Interviewer: The target is a DUF1870 domain-containing protein from Halomonadaceae: MNAKELQALRKMLMLDVSEAAEIIGGVSKRSWQYWEAGRSPVPDDVEDKMLGLLTQRQYLMDEIEAKLDKEGDTISVPFYVHHAEFSEANPGKGILPWRISQSVAAELYANNLVNLK

The starting binder is an antibody Fv: VH: EVQLVQSGAEVKKPGSSVKVSCKASGGSFRFSVISWVRQAPGQGLEWMGVIYIVLDLANYAQKFQGRVTITADESTSTAYMELSSLRSEDTAVYYCARHLIKSPYFQYWGQGTLVTVSS VL: NFMLTQPHSVSESPGKTVTISCTRSSGAFSSGNLQWYQQRPGSAPTTVIYEGKKRPSGVPDRFSGSIDSSSNSASLTISGLKTEDEADYYCQSYDALLWVTVFGGGTKLTVL

Where do they meet?

Designer: Mainly along the target's helical stretch from D48 to K67, and around K93 to I100. Binder residues carry H: or L: for the heavy or light chain, target residues have no prefix, and numbering is sequential along each chain. All structures and outcomes here are computed predictions, untested by experiment.

Interviewer: Each variant faces the incumbent, the best design so far. What does H:I101→F do?

Designer: It is expected to reduce affinity. This CDR-H3 residue keeps its contact with G52 and its backbone hydrogen bond to Y59, and the ring also reaches T55. The contacts don't explain the loss.

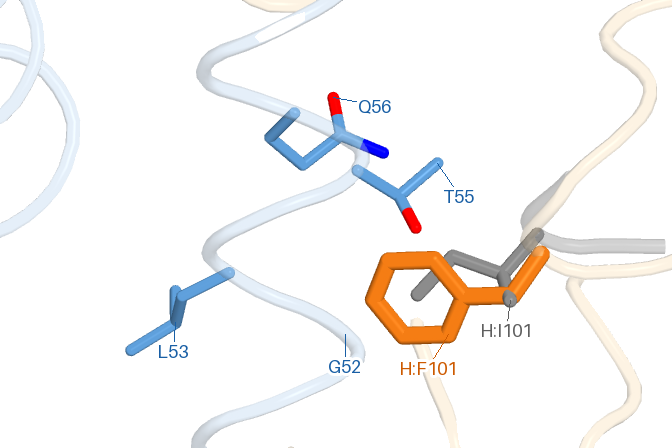
H:I101→F beside G52 and T55, with the old side chain gray, the new one orange and target residues blue. Throughout, dashed lines are the polar contacts of just the one model drawn; a bond that most other predictions lack is treated as absent in the text.

Interviewer: And L:L97→F, in CDR-L3?

Designer: Predicted affinity is about unchanged, so leucine stays. Both side chains lie against L60 and F86. Phenylalanine adds P78 and S101, apparently fitting without benefit.

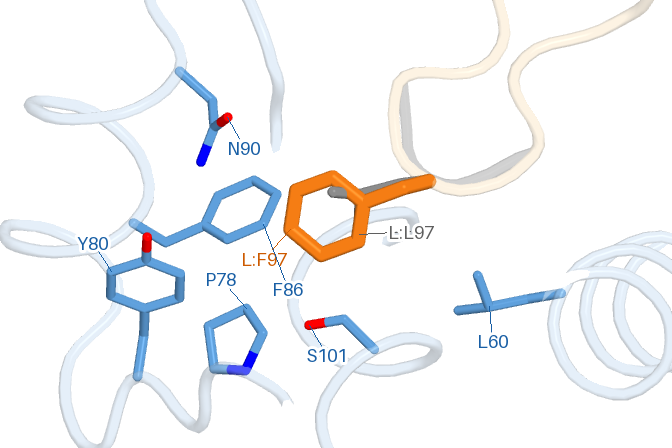
L:L97→F with target residues L60, P78, F86 and S101.

Interviewer: What about L:D95→H?

Designer: That is expected to hurt. Aspartate sits near the similarly negative E63, so replacing it might seem attractive, but histidine leaves no reliable bound model. Perhaps aspartate supports the loop's shape.

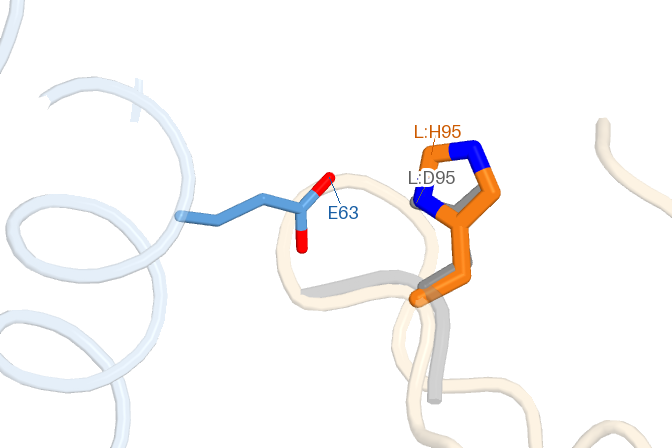
L:D95→H near target residue E63.

Interviewer: L:W99→L?

Designer: It is expected to reduce affinity sharply. Tryptophan rests against Q56, L96, P97 and I100, a largely hydrophobic patch. Leucine's placement is uncertain, but it is probably too small to span that surface.

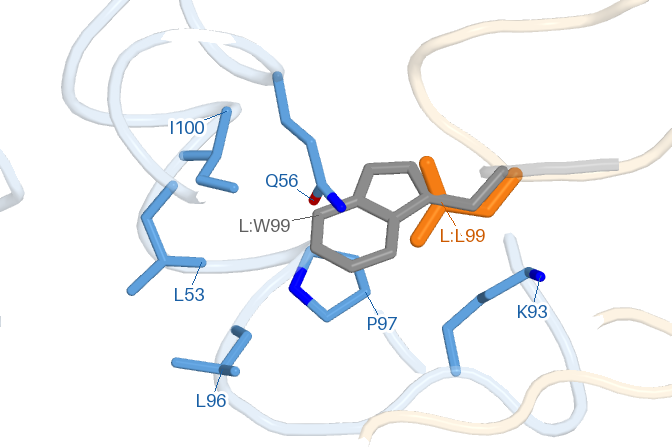
L:W99→L with target residues Q56, L96, P97 and I100.

Interviewer: And an aromatic there, L:W99→F?

Designer: That too is expected to hurt badly, again with no dependable pose. Aromaticity alone seems insufficient, suggesting that the patch needs the broad indole. Tryptophan stays.

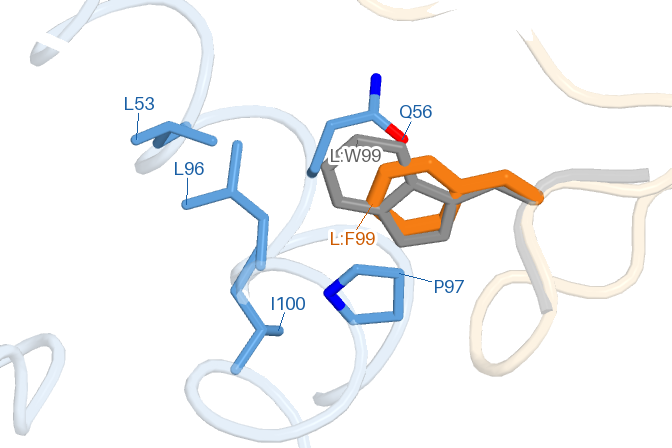
L:W99→F with target residues Q56, L96, P97 and I100.

Interviewer: How does H:I101→L fare with L:V100→I?

Designer: The pair is expected to reduce affinity. H:L101 keeps the backbone bond to Y59 but loses G52, while either residue at L:100 only grazes K93. Leucine's different branching may fit less well, though neither edit is isolated.

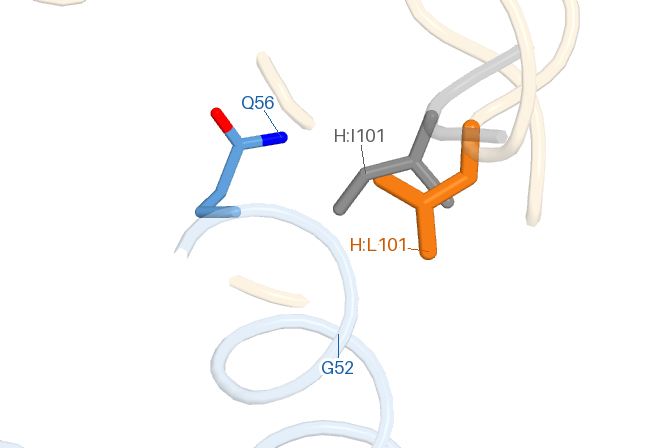
H:I101→L beside target residues G52 and Q56.

Interviewer: And H:I101→L with H:K102→S?

Designer: This variant is expected to hurt severely. Both original residues hydrogen-bond to Y59 through their backbones, and neither replacement can be placed with confidence. Changing the two together may disturb the loop that presents those bonds.

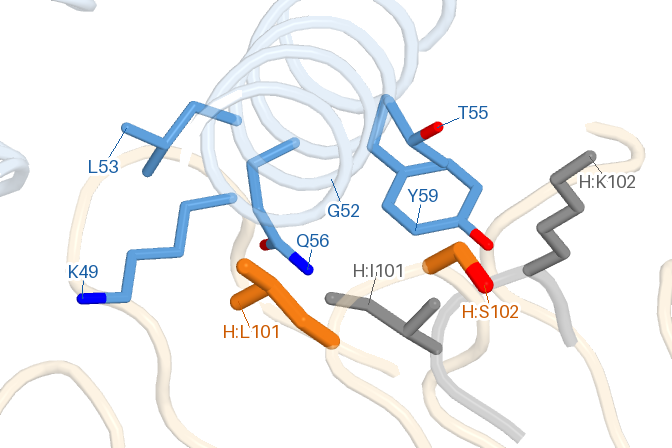
H:I101→L and H:K102→S with target residues G52, T55, Q56 and Y59.

Interviewer: What of L:Y94→F with L:D95→Q?

Designer: Together they are expected to reduce affinity greatly. The tyrosine lies against Y59 and hydrogen-bonds to Q56, and phenylalanine lacks its hydroxyl. Glutamine removes the charge near E63. The resulting pose is uncertain, and either edit could be responsible. The start remains the incumbent.

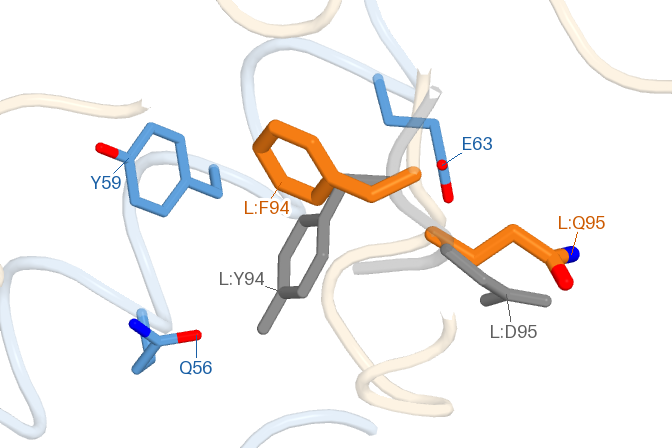
L:Y94→F and L:D95→Q with target residues Q56, Y59 and E63.

Interviewer: H:L57→Y with H:K102→E?

Designer: This pair is expected to enhance affinity, and it becomes the incumbent. In CDR-H2, leucine only brushes L96, whereas tyrosine reaches G94 and P97 and hydrogen-bonds to the G94 backbone. H:E102 keeps the backbone bond to Y59, and other binder residues gain packing against K49, E63 and K93. Tyrosine's reach plausibly helps, but glutamate may contribute too.

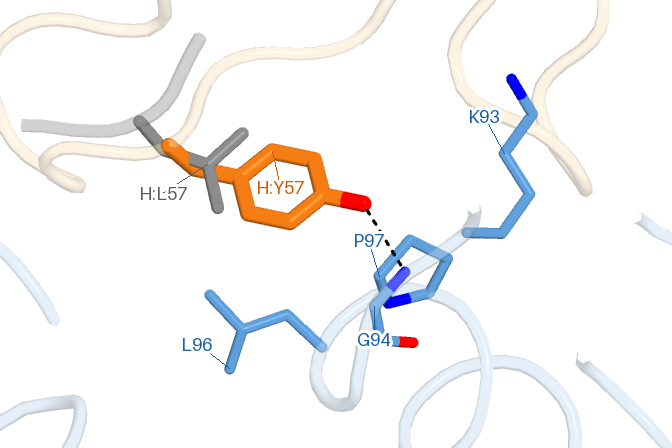
H:L57→Y with target residues K93, G94, L96 and P97.

Interviewer: From there, H:Y57→F with H:P104→L?

Designer: Expected affinity stays about level, so neither is kept. Phenylalanine holds on to P97 but gives up both the bond and the packing at G94. At H:104, leucine meets Y59 as proline does.

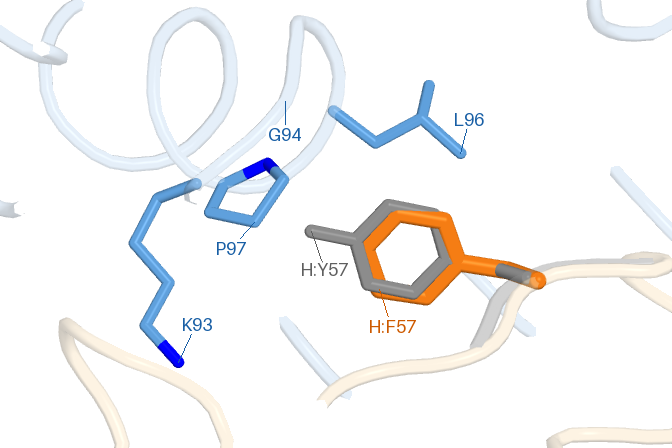
H:Y57→F with target residues G94 and P97.

Interviewer: How about H:Y57→I with H:I101→L?

Designer: That is expected to hurt. H:I57 merely skims L96, losing G94 and P97. H:L101 still touches G52, but both it and H:E102 lose their backbone bonds to Y59, and H:Y60 loses its own to K93. Either loop could account for the decline.

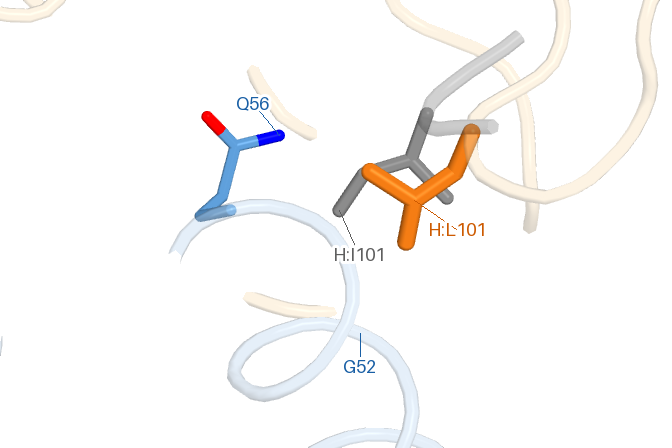
H:I101→L near target residues G52 and Q56.

Interviewer: And H:P104→L alone?

Designer: It is expected to help, and joins the incumbent. Y59 remains its partner, while some packing on G94 and K67 disappears elsewhere, so the contacts offer no clear explanation. Leucine may cover the ring better or relax the backbone. This also suggests that H:Y57→F cancels the benefit when paired with it, pointing to a role for the tyrosine hydroxyl.

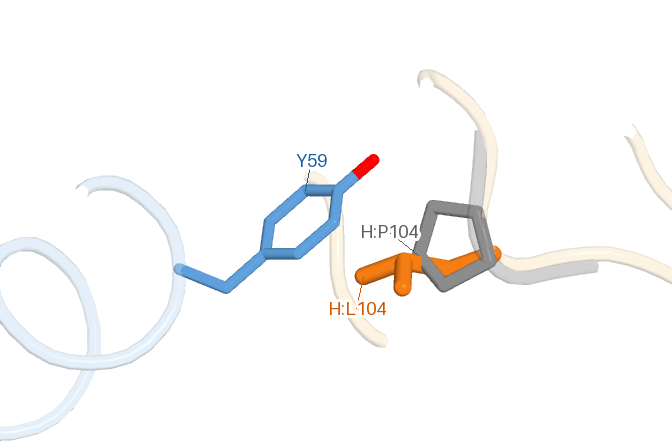
H:P104→L beside target residue Y59.

Interviewer: What does L:L97→V do?

Designer: It is expected to reduce affinity steeply. Leucine sits against L60, while the shorter valine scarcely reaches L60, F86 or P97. Since phenylalanine is tolerated, the position seems to need at least leucine's length.

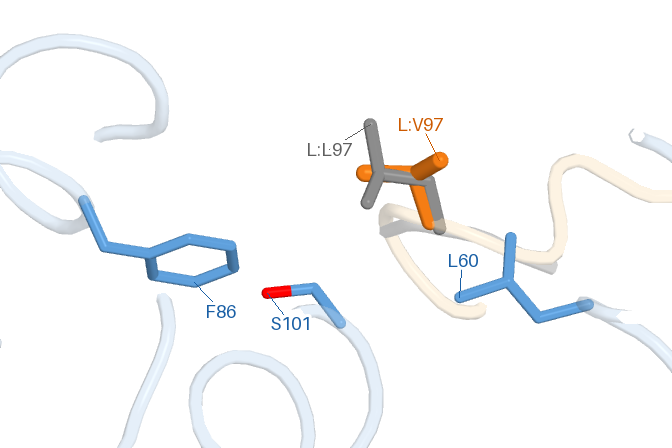
L:L97→V with target residues L60, F86 and S101.

Interviewer: H:R30→S with H:Y57→D?

Designer: The combination is expected to hurt greatly. In CDR-H1, arginine touches D45 and forms a salt bridge with D48, while the tyrosine engages G94 and P97. Neither replacement makes lasting contact, and H:N59 and H:Y60 lose their bonds to K93. Two anchors seem to go at once, so their shares are unknown.

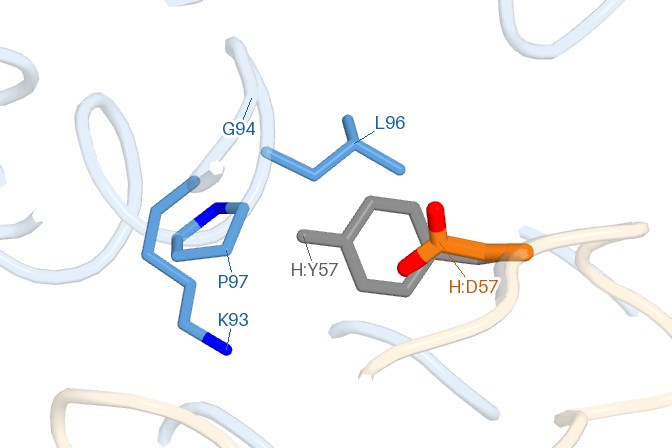
H:Y57→D with target residues K93, G94, L96 and P97.

Interviewer: H:L55→W with L:L98→T?

Designer: These edits are expected to enhance affinity, and both carry forward. Tryptophan keeps leucine's contacts with K49, G52 and L53, extends to Q56 and L96, and hydrogen-bonds to the K49 backbone. L:T98 retains N90 and K93. Fuller packing near the small G52 may outweigh the loss of the H:R30 salt bridge to D48, though threonine's part cannot be separated.

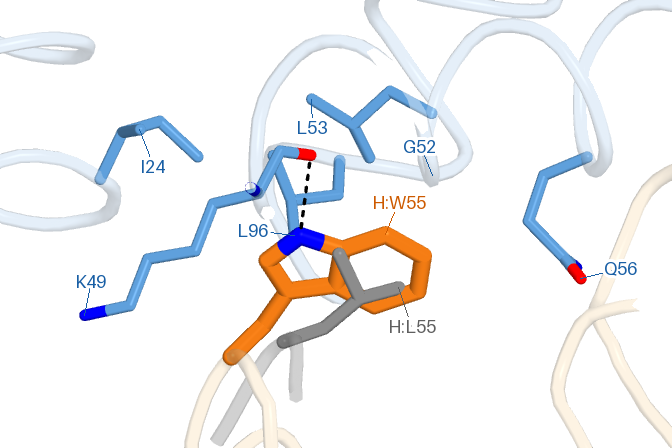
H:L55→W with target residues K49, G52, L53, Q56 and L96.

Interviewer: And L:A28→S, in CDR-L1?

Designer: It is expected to make little difference, so alanine stays. Both small side chains meet A66 and K67. The hydroxyl gains no bond to the target, and L:N72 loses touch with K70.

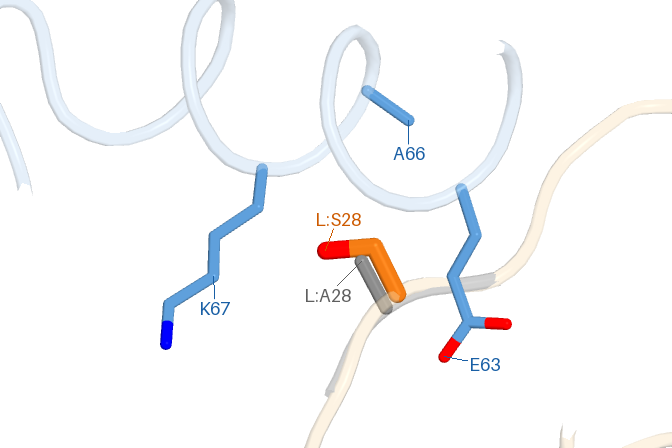
L:A28→S with target residues E63, A66 and K67.

Interviewer: Which design is best overall?

Designer: The one carrying H:L55→W, H:L57→Y, H:K102→E, H:P104→L and L:L98→T. Its interface is confidently modelled, and its predicted binding is far better than the start's: VH: EVQLVQSGAEVKKPGSSVKVSCKASGGSFRFSVISWVRQAPGQGLEWMGVIYIVWDYANYAQKFQGRVTITADESTSTAYMELSSLRSEDTAVYYCARHLIESLYFQYWGQGTLVTVSS VL: NFMLTQPHSVSESPGKTVTISCTRSSGAFSSGNLQWYQQRPGSAPTTVIYEGKKRPSGVPDRFSGSIDSSSNSASLTISGLKTEDEADYYCQSYDALTWVTVFGGGTKLTVL

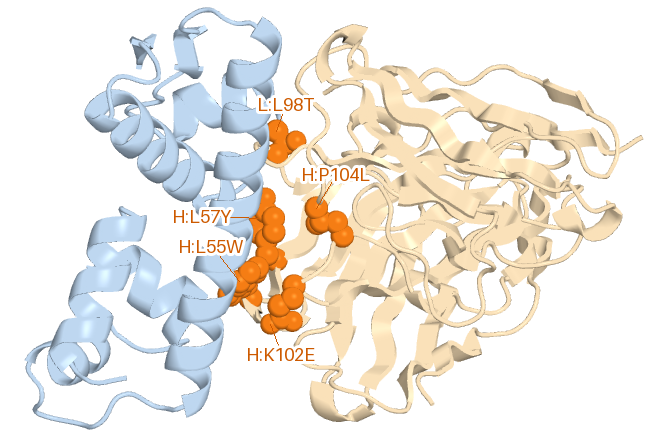
The whole complex, with the target pale blue, the binder pale orange and side chains differing from the start as orange spheres.

Interviewer: What does this target want from a binder?

Designer: The predictions favor large aromatics around Q56, L96 and P97. The clearest case is tryptophan at L:99. Tryptophan at H:55 and tyrosine at H:57 add hydrogen bonds to the target's backbone, although their support comes from paired edits. Against L60, they favor a hydrophobic residue at least as long as leucine at L:97.

Around Y59, they favor isoleucine at H:101, leucine at H:104 and intact backbone bonds from H:101 to H:103, with L:Y94 retained alongside. They argue against shrinking L:W99 or L:L97, placing phenylalanine at H:101, stripping H:R30 and H:Y57 together, or replacing L:D95 merely because a like charge sits nearby.